User: The target is tRNA threonylcarbamoyladenosine biosynthesis protein TsaE, from Actinomycetes.

Target sequence: MKLTIESAEQMEQFGSKLAALLKPGDLVLLAGPLGAGKTTLTRGIGRGLSAEGTIQSPTFVLARTHKIKNGKLVHVDAYRLSSAVELDDLDIDFENSIVIVEWARDFLAGYSENYLTLEIDRTKEDDSRIVNLIPTGERWQGVSFDSLN

Starting minibinder: SIEELREAIREFRRLKEVVLRAYDRFEREVRRRGAGPGAEAVRDEFRAAYNTLDDLEYLVEEELEAAQ

Here is the predicted structure of the unmutated complex.
């Protein structure tokens, strides 16, 4: 499923709408170049979940955790991770967490049986972004994404 | 004033664009010649600079929202 997002405000709004489809145990993988809007999207998700605290890029600490109503939002920067074992070493409570991974790479495909991948590309012509939403696994079977349009 | 916050947001947006342009020039040269031993450190610093400006813009946007 591909969507065009025309501004940072729309990227945040998209994230807030996406949050309504997420629950603890979900893994969301964000891929895209520097400046694609990965953190903006994560801020939108955090807003939609009423996450506590300020959502800032976790570049230097690898992961930041925010309380939400029924668990945690865990925000991860995978840029320097070289294997799935290194993600395991972060000791994330996946059962009780919605986990958002920025800079998701190919080794994270297959890390879990169920996940949602968002590929974010910049267009050459303006500030718009193309978001490709790719669900994987039975968790997403029968889930409608029509609310995101 | 509200206008000062709006101008600060515009300045952070301009700085983000400058960082991305410089980063694109760096990566073009690395593609052409190959990466030297310090290339990953340069990438780290570009990411850090961009993310700091992006966080500042966001925080000032929150201040603007609170002032309205």
């Amino acid at each position: 499923m591909k969507l065009t997002i025309e501004s940072a405000e729309q990227m945040e709004q998209f994230g807030s709408k996406l949050a309504a489809l997420l629950k603890p145990g979900d893994l969301v993988l964000l891929a895209g170049p520097l400046g694609a809007g990965k953190t903006t999207l994560t801020r939108g998700i955090g807003r939609g979940l009423s996450a506590e605290g300020t959502i800032q890029s976790p570049t230097f600490v690898l992961a930041r955790t925010h309380k939400i109503k029924n668990g945690k939002l865990v925000h991860v920067d995978a840029y320097r991770l070289s294997s799935a074992v290194e993600l395991d070493d972060l000791d994330i409570d996946f059962e009780n967490s919605i986990v958002i991974v920025e800079w998701a790479r190919d080794f994270l495909a297959g890390y879990s049986e169920n996940y949602l991948t968002l590929e974010i590309d910049r267009t050459k012509e303006d500030d718009s972004r193309i978001v490709n939403l790719i669900p994987t696994g039975e968790r997403w079977q029968g889930v409608s994404f029509d609310s995101l349009n | 004033s509200i206008e000062e916050l709006r101008e600060a947001i515009r300045e952070f947006r301009r700085l983000k664009e400058v960082v991305l342009r410089a980063y694109d020039r760096f990566e073009r040269e690395v593609r052409r010649r190959g990466a030297g031993p310090g290339a990953e450190a340069v990438r780290d610093e570009f990411r850090a600079a961009y993310n700091t400006l992006d966080d500042l813009e966001y925080l000032v946007e929150e201040e603007l929202e609170a002032a309205q």

All structures and binding effects here are computed predictions, not measurements.

For the first step, should the binder mutation E62L make binding worse than in the starting design?

Expert: No, it should bind better. Binder Glu62, on helix 2, forms a salt bridge with target Arg47, whereas leucine only grazes that arginine and Thr54. These contacts don't explain the gain. The E62L design becomes the incumbent, the best so far, on which the next mutation is made.

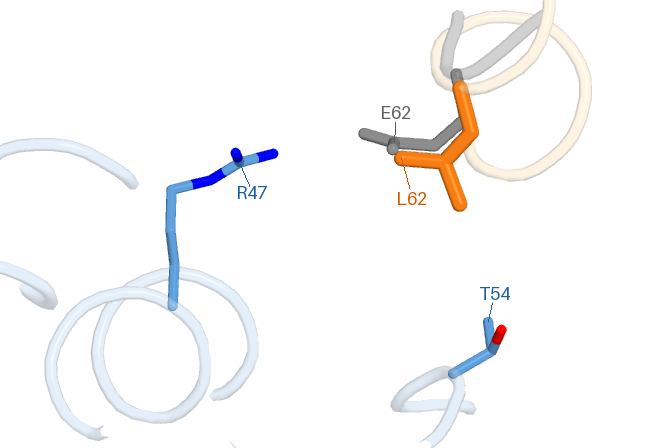
E62L beside target Arg47 and Thr54, with the old side chain gray, the new one orange and target residues blue. In every panel, a dashed line is a polar contact in that particular model; the description keeps to bonds found in a majority of the models.

User: Give a verdict on N51T: is predicted binding tighter, looser or the same?

Expert: About the same, so the incumbent stays. Binder Asn51, on helix 2, hydrogen-bonds to target Ser57 and Thr59. Threonine merely brushes them and Phe60, which suggests those bonds add little net benefit.

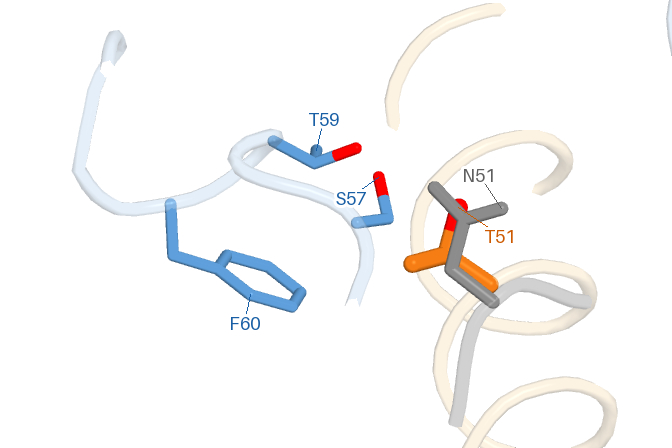
N51T with target Ser57, Thr59 and Phe60.

User: In what direction, if any, would Y58F move binding?

Expert: Downward, by prediction. Both rings rest against target Arg43 and Thr54 from helix 2. With that packing preserved, the contacts offer no clear cause, though the hydroxyl of binder Tyr58 may suit these polar surroundings.

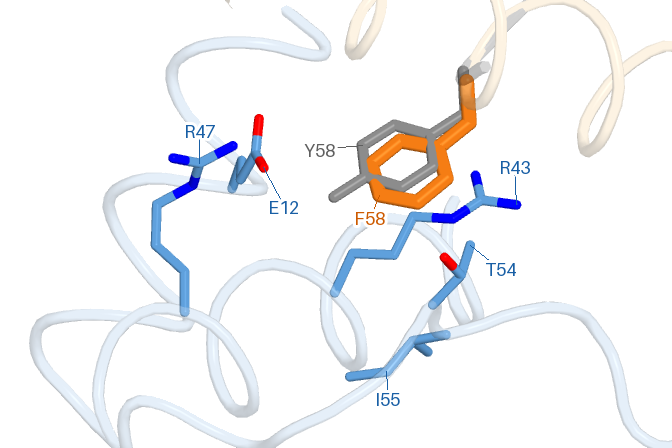
Y58F with target Glu12, Arg43, Arg47, Thr54 and Ile55.

User: Does D44I strengthen the binder's hold on the target?

Expert: No, modelled binding gets weaker. Binder Asp44, on helix 2, makes a salt bridge with target Arg80. Isoleucine hardly reaches that arginine or Tyr79, so it probably gives up a charge pair for very little packing.

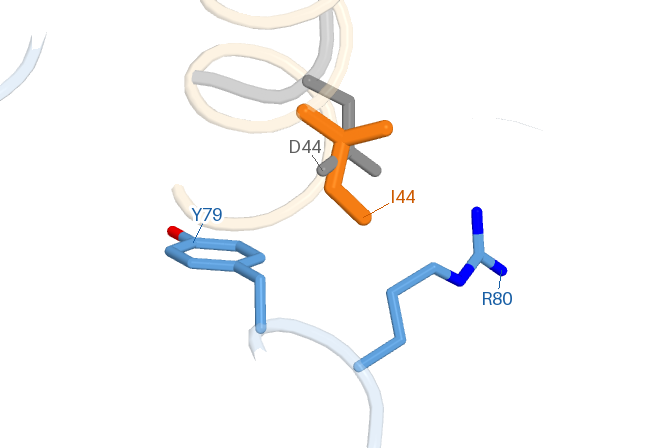
D44I with target Tyr79 and Arg80.

User: We are deciding what to keep, so should E40K bind worse than the incumbent?

Expert: Yes, it is expected to bind worse. Binder Glu40, on helix 2, hydrogen-bonds to target Tyr79 and lies against it. Lysine loses both interactions and brings a positive charge near target Arg80, which likely repels it.

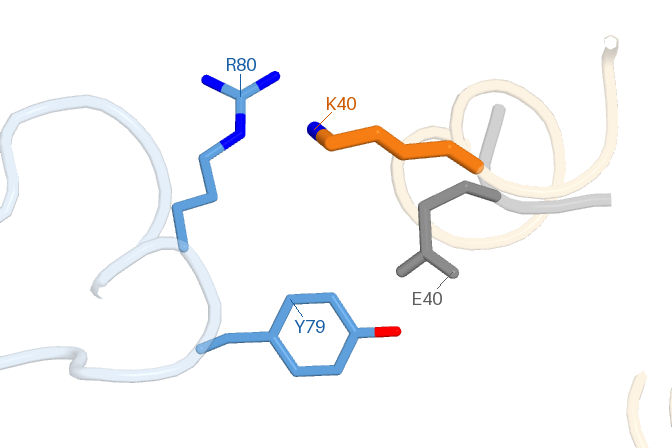
E40K with target Tyr79 and Arg80.

User: What is the verdict on D55N: tighter, looser or the same?

Expert: Much the same in the prediction, so it is not adopted. On helix 2, binder Asp55 pairs with the charge of target Arg43, sits against Gln56 and hydrogen-bonds to the Ser57 backbone. Asparagine lacks that backbone bond but still meets target Gln56 and hydrogen-bonds to Arg43, which apparently suffices.

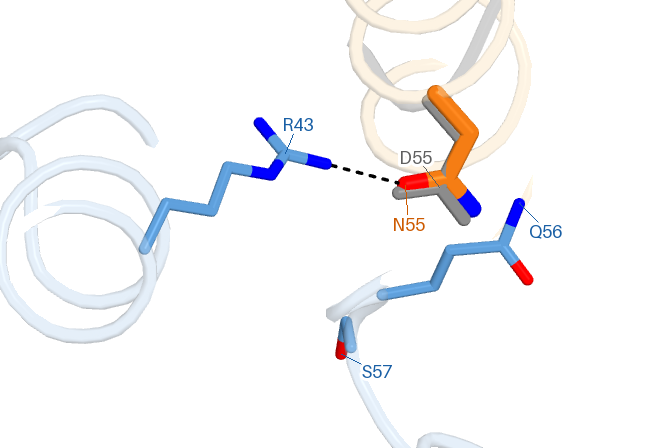
D55N with target Arg43, Gln56 and Ser57.

User: Which way, if any, would R43A shift binding?

Expert: Downward, as modelled. The binder's own Arg43, on helix 2, only skims target Tyr79, as does alanine. However, the hydrogen bond from binder Glu40 to that tyrosine disappears, so the arginine may help position its neighbor.

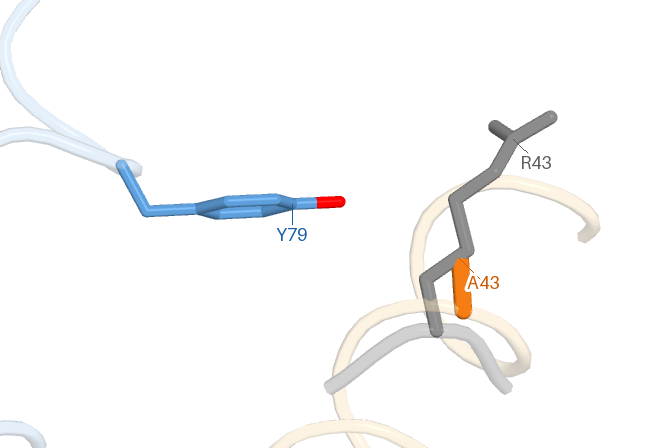
Binder mutation R43A with target Tyr79.

User: Does R47K give the binder a stronger hold?

Expert: No, predicted binding stays roughly where it was, and arginine remains. Binder Arg47, on helix 2, forms a salt bridge with target Asp77 and leans on Tyr79 and Trp103, near the like-charged Arg80. Lysine preserves the bridge and aromatic contacts and adds target Leu34, so either long, positive side chain seems to serve.

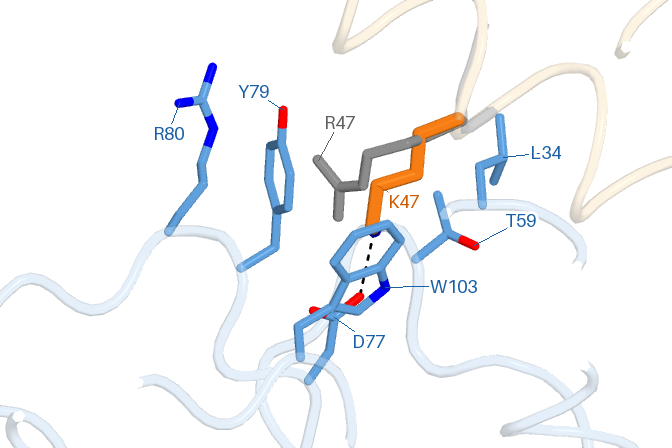
Binder mutation R47K with target Leu34, Asp77, Tyr79, Arg80 and Trp103.

User: Should the D55I variant bind worse than the incumbent?

Expert: Yes, it should. Isoleucine still touches target Gln56 but loses aspartate's links to target Arg43 and the Ser57 backbone. Binder Asn51 also stops packing against that serine. Since asparagine is tolerated, position 55 appears to need hydrogen bonding more than charge.

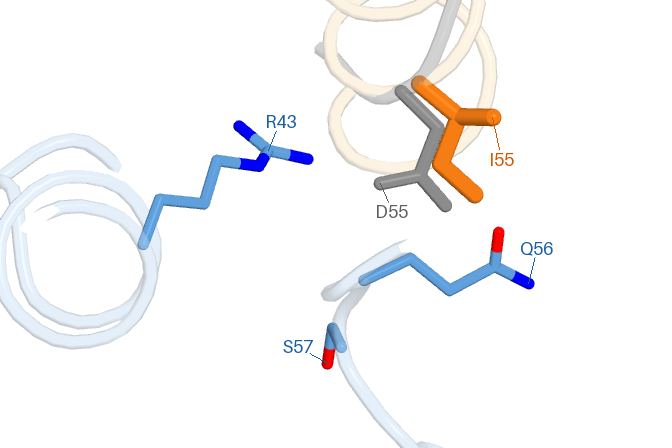
D55I with target Arg43, Gln56 and Ser57.

User: Your verdict on L20E: tighter, looser or the same?

Expert: Far looser, by prediction. Binder Leu20, on helix 1, nestles against the target loop at Leu34 and Gly35. With glutamate, the binder cannot be placed reliably, so its new contacts are unknown. Burying a charge against this nonpolar patch is plausibly costly.

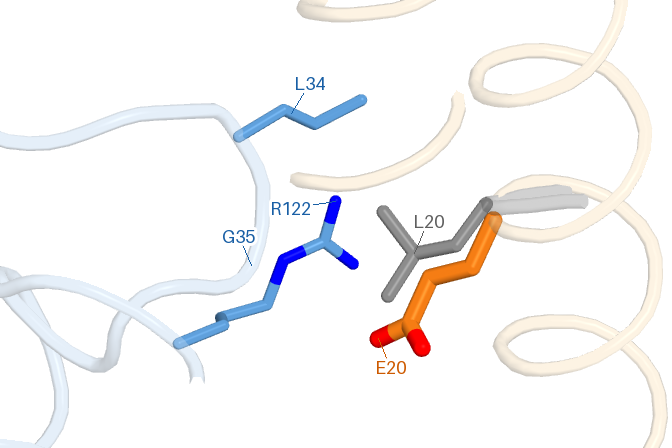
L20E with target Leu34, Gly35 and Arg122.

User: In what direction, if any, would Y23H move binding?

Expert: Upward in the prediction, so Y23H joins E62L in the incumbent. At this helix 1 position, tyrosine and histidine both lie against target Leu34. The smaller ring may fit more comfortably, but the contacts reveal no difference.

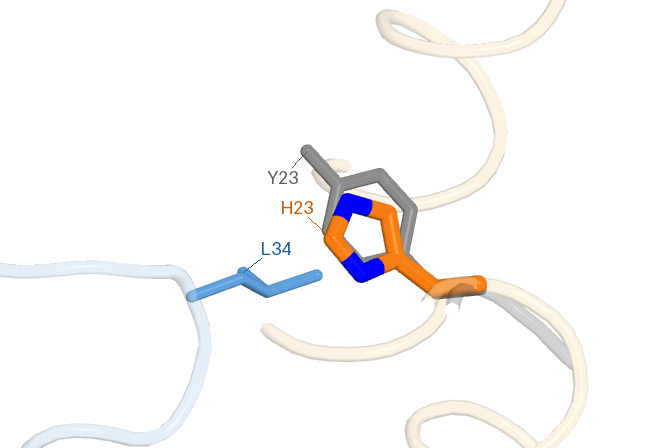
Y23H with target Leu34.

User: Does R47Q strengthen the binder's grip?

Expert: No, computed binding weakens. In this incumbent, binder Arg47 rests on target Tyr79 and Trp103 near Arg80, without the earlier Asp77 bridge. Glutamine keeps the aromatic contacts, adds target Leu34 and hydrogen-bonds to Asp77, so contacts alone don't explain the loss. Given that lysine is tolerated, positive charge may be what matters.

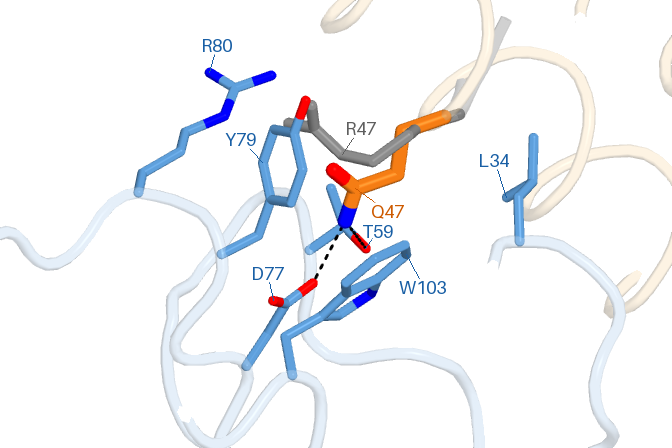
Binder mutation R47Q with target Leu34, Asp77, Tyr79, Arg80 and Trp103.

User: Should we expect Y50V to bind worse than the incumbent?

Expert: Yes, far worse according to the prediction. Binder Tyr50 covers target Leu34 and Gly35 from helix 2, and with valine no dependable arrangement of the complex emerges. A short, branched side chain probably cannot span that surface, and valine also suits helices less well.

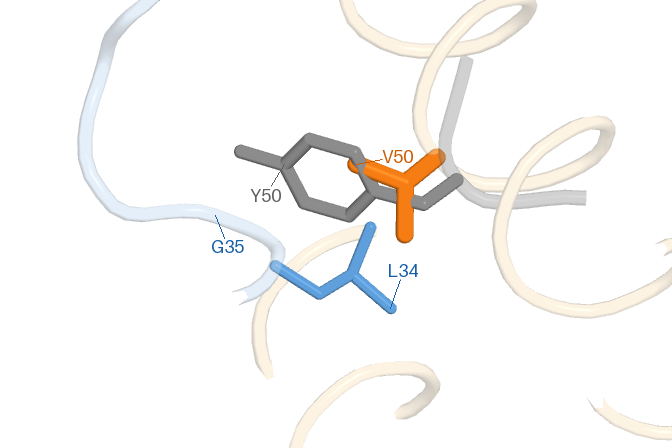
Y50V with target Leu34 and Gly35.

User: Give a verdict on A8R: tighter, looser or the same?

Expert: Far tighter, as modelled, and the incumbent now carries A8R too. Neither alanine nor arginine at this helix 1 position makes lasting contact with the target, so the gain is unexplained. An effect on the binder's fold or overall charge is only a possibility.

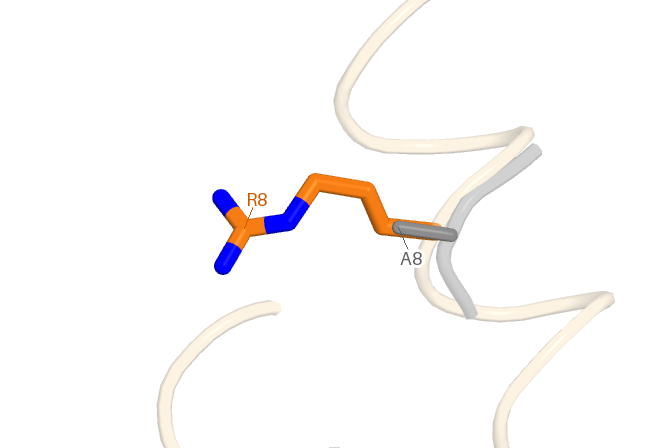
A8R, with no target residue near enough to draw.

User: Which way, if any, would A67L move binding?

Expert: Neither way; predicted binding stays put, and so does the incumbent. Binder position 67 lies at the end of helix 2, where neither side chain steadily engages the target, so the extra bulk presumably has nothing to grip.

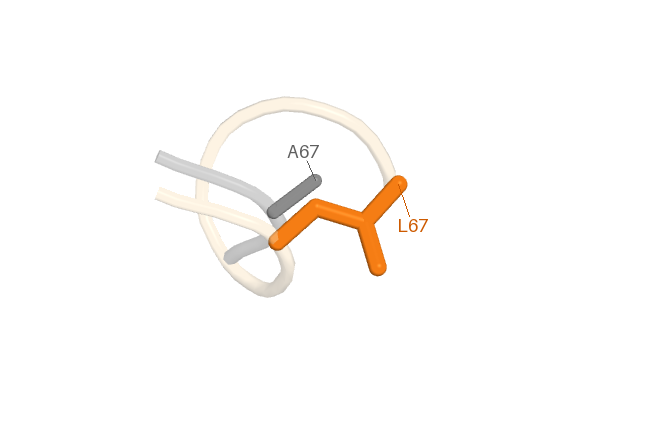
A67L, with no target residue close enough to show.

User: Does E57Q strengthen the hold on the target?

Expert: No, it should stay about level, so the mutation is not kept. Binder Glu57, on helix 2, has no consistent target partner, and glutamine finds none. This charge seems dispensable.

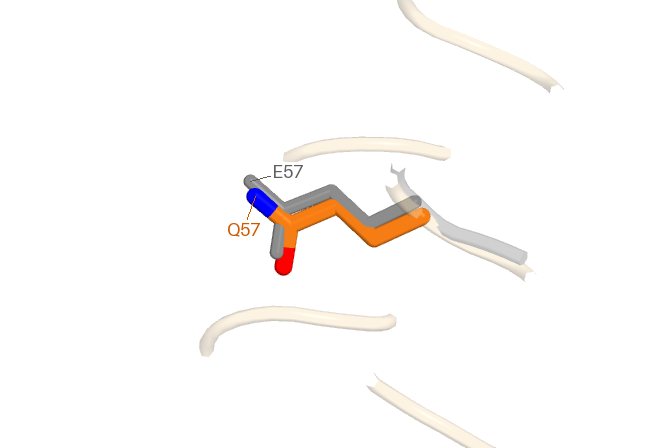
E57Q, with no target residue within drawing range.

User: For this step, should D54E bind worse than the incumbent?

Expert: Yes, weaker binding is predicted. Binder Asp54, on helix 2, forms a salt bridge with target Arg43, while glutamate makes only glancing contact with target Thr39, Thr40 and Arg43. The charge is unchanged, so the extra length likely misplaces the carboxylate.

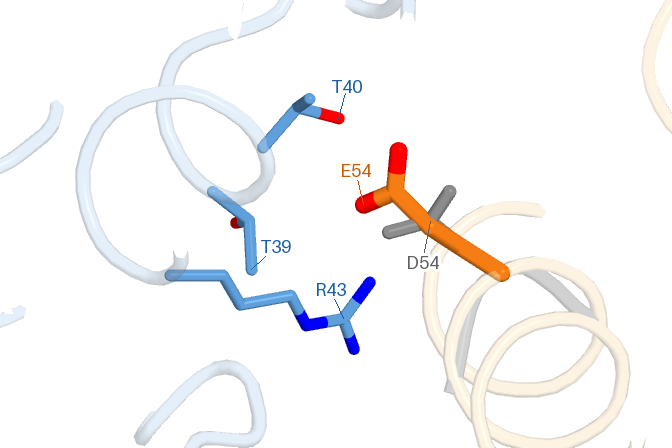
D54E with target Thr39, Thr40 and Arg43.

User: And the verdict on Y58R: tighter, looser or the same?

Expert: Far looser in the prediction. Binder Tyr58 lies against target Arg43 and Thr54. Arginine gains a salt bridge to target Glu12, but leaves Thr54 and presses a like charge against Arg43. Elsewhere, binder Arg47 trades a hydrogen bond to target Tyr79 for a bridge to Asp77, and binder Asp55 loses its bond to the target's Ser57 backbone. Repulsion and lost contacts seem to outweigh the new bridges.

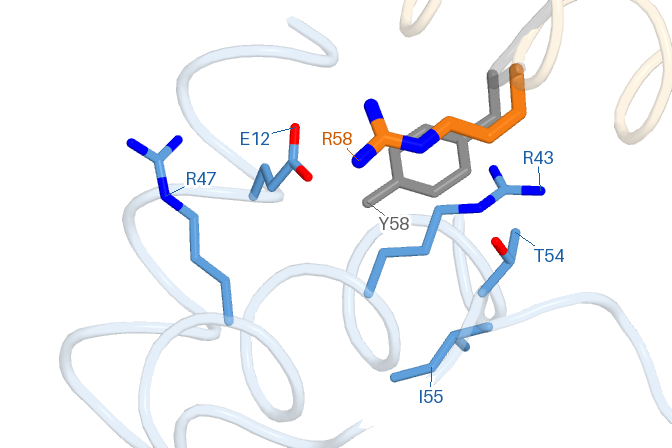
Y58R with target Glu12, Arg43, Arg47, Thr54 and Ile55.

User: Which design is best overall, and what does this target want from a binder?

Expert: The best carries A8R/Y23H/E62L and is predicted to bind far better than the start, with a confidently modelled interface.

Final sequence: SIEELRERIREFRRLKEVVLRAHDRFEREVRRRGAGPGAEAVRDEFRAAYNTLDDLEYLVELELEAAQ

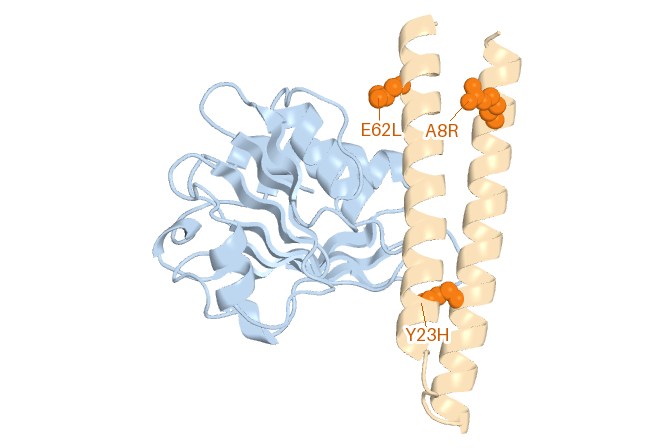
The whole final complex, with the target pale blue, the binder pale orange and the side chains changed by A8R/Y23H/E62L as orange spheres.

The predictions favor covering target Leu34 and Gly35 with sizeable nonpolar or aromatic side chains, here binder Leu20 and Tyr50, with His23 alongside. They also favor acids facing the target's arginines: binder Asp44 at target Arg80, and the short binder Asp54 at target Arg43. Around the latter arginine, binder position 55 accepts aspartate or asparagine, and position 58 prefers tyrosine. Near target Tyr79, they favor binder Glu40, its neighbor Arg43, and arginine or lysine at position 47.

Binder Asp24, Ala48 and Glu65 meet target Arg122, Phe60 and Arg47 respectively, though no step tests them. Binder Arg8 and Leu62 are favored for reasons the contacts leave open.

Above all, the predictions argue against an acid at binder position 20, a small side chain at 50 and arginine at 58. They also disfavor lysine at 40, isoleucine at 44 or 55, neutral glutamine at 47 and a longer acid at 54.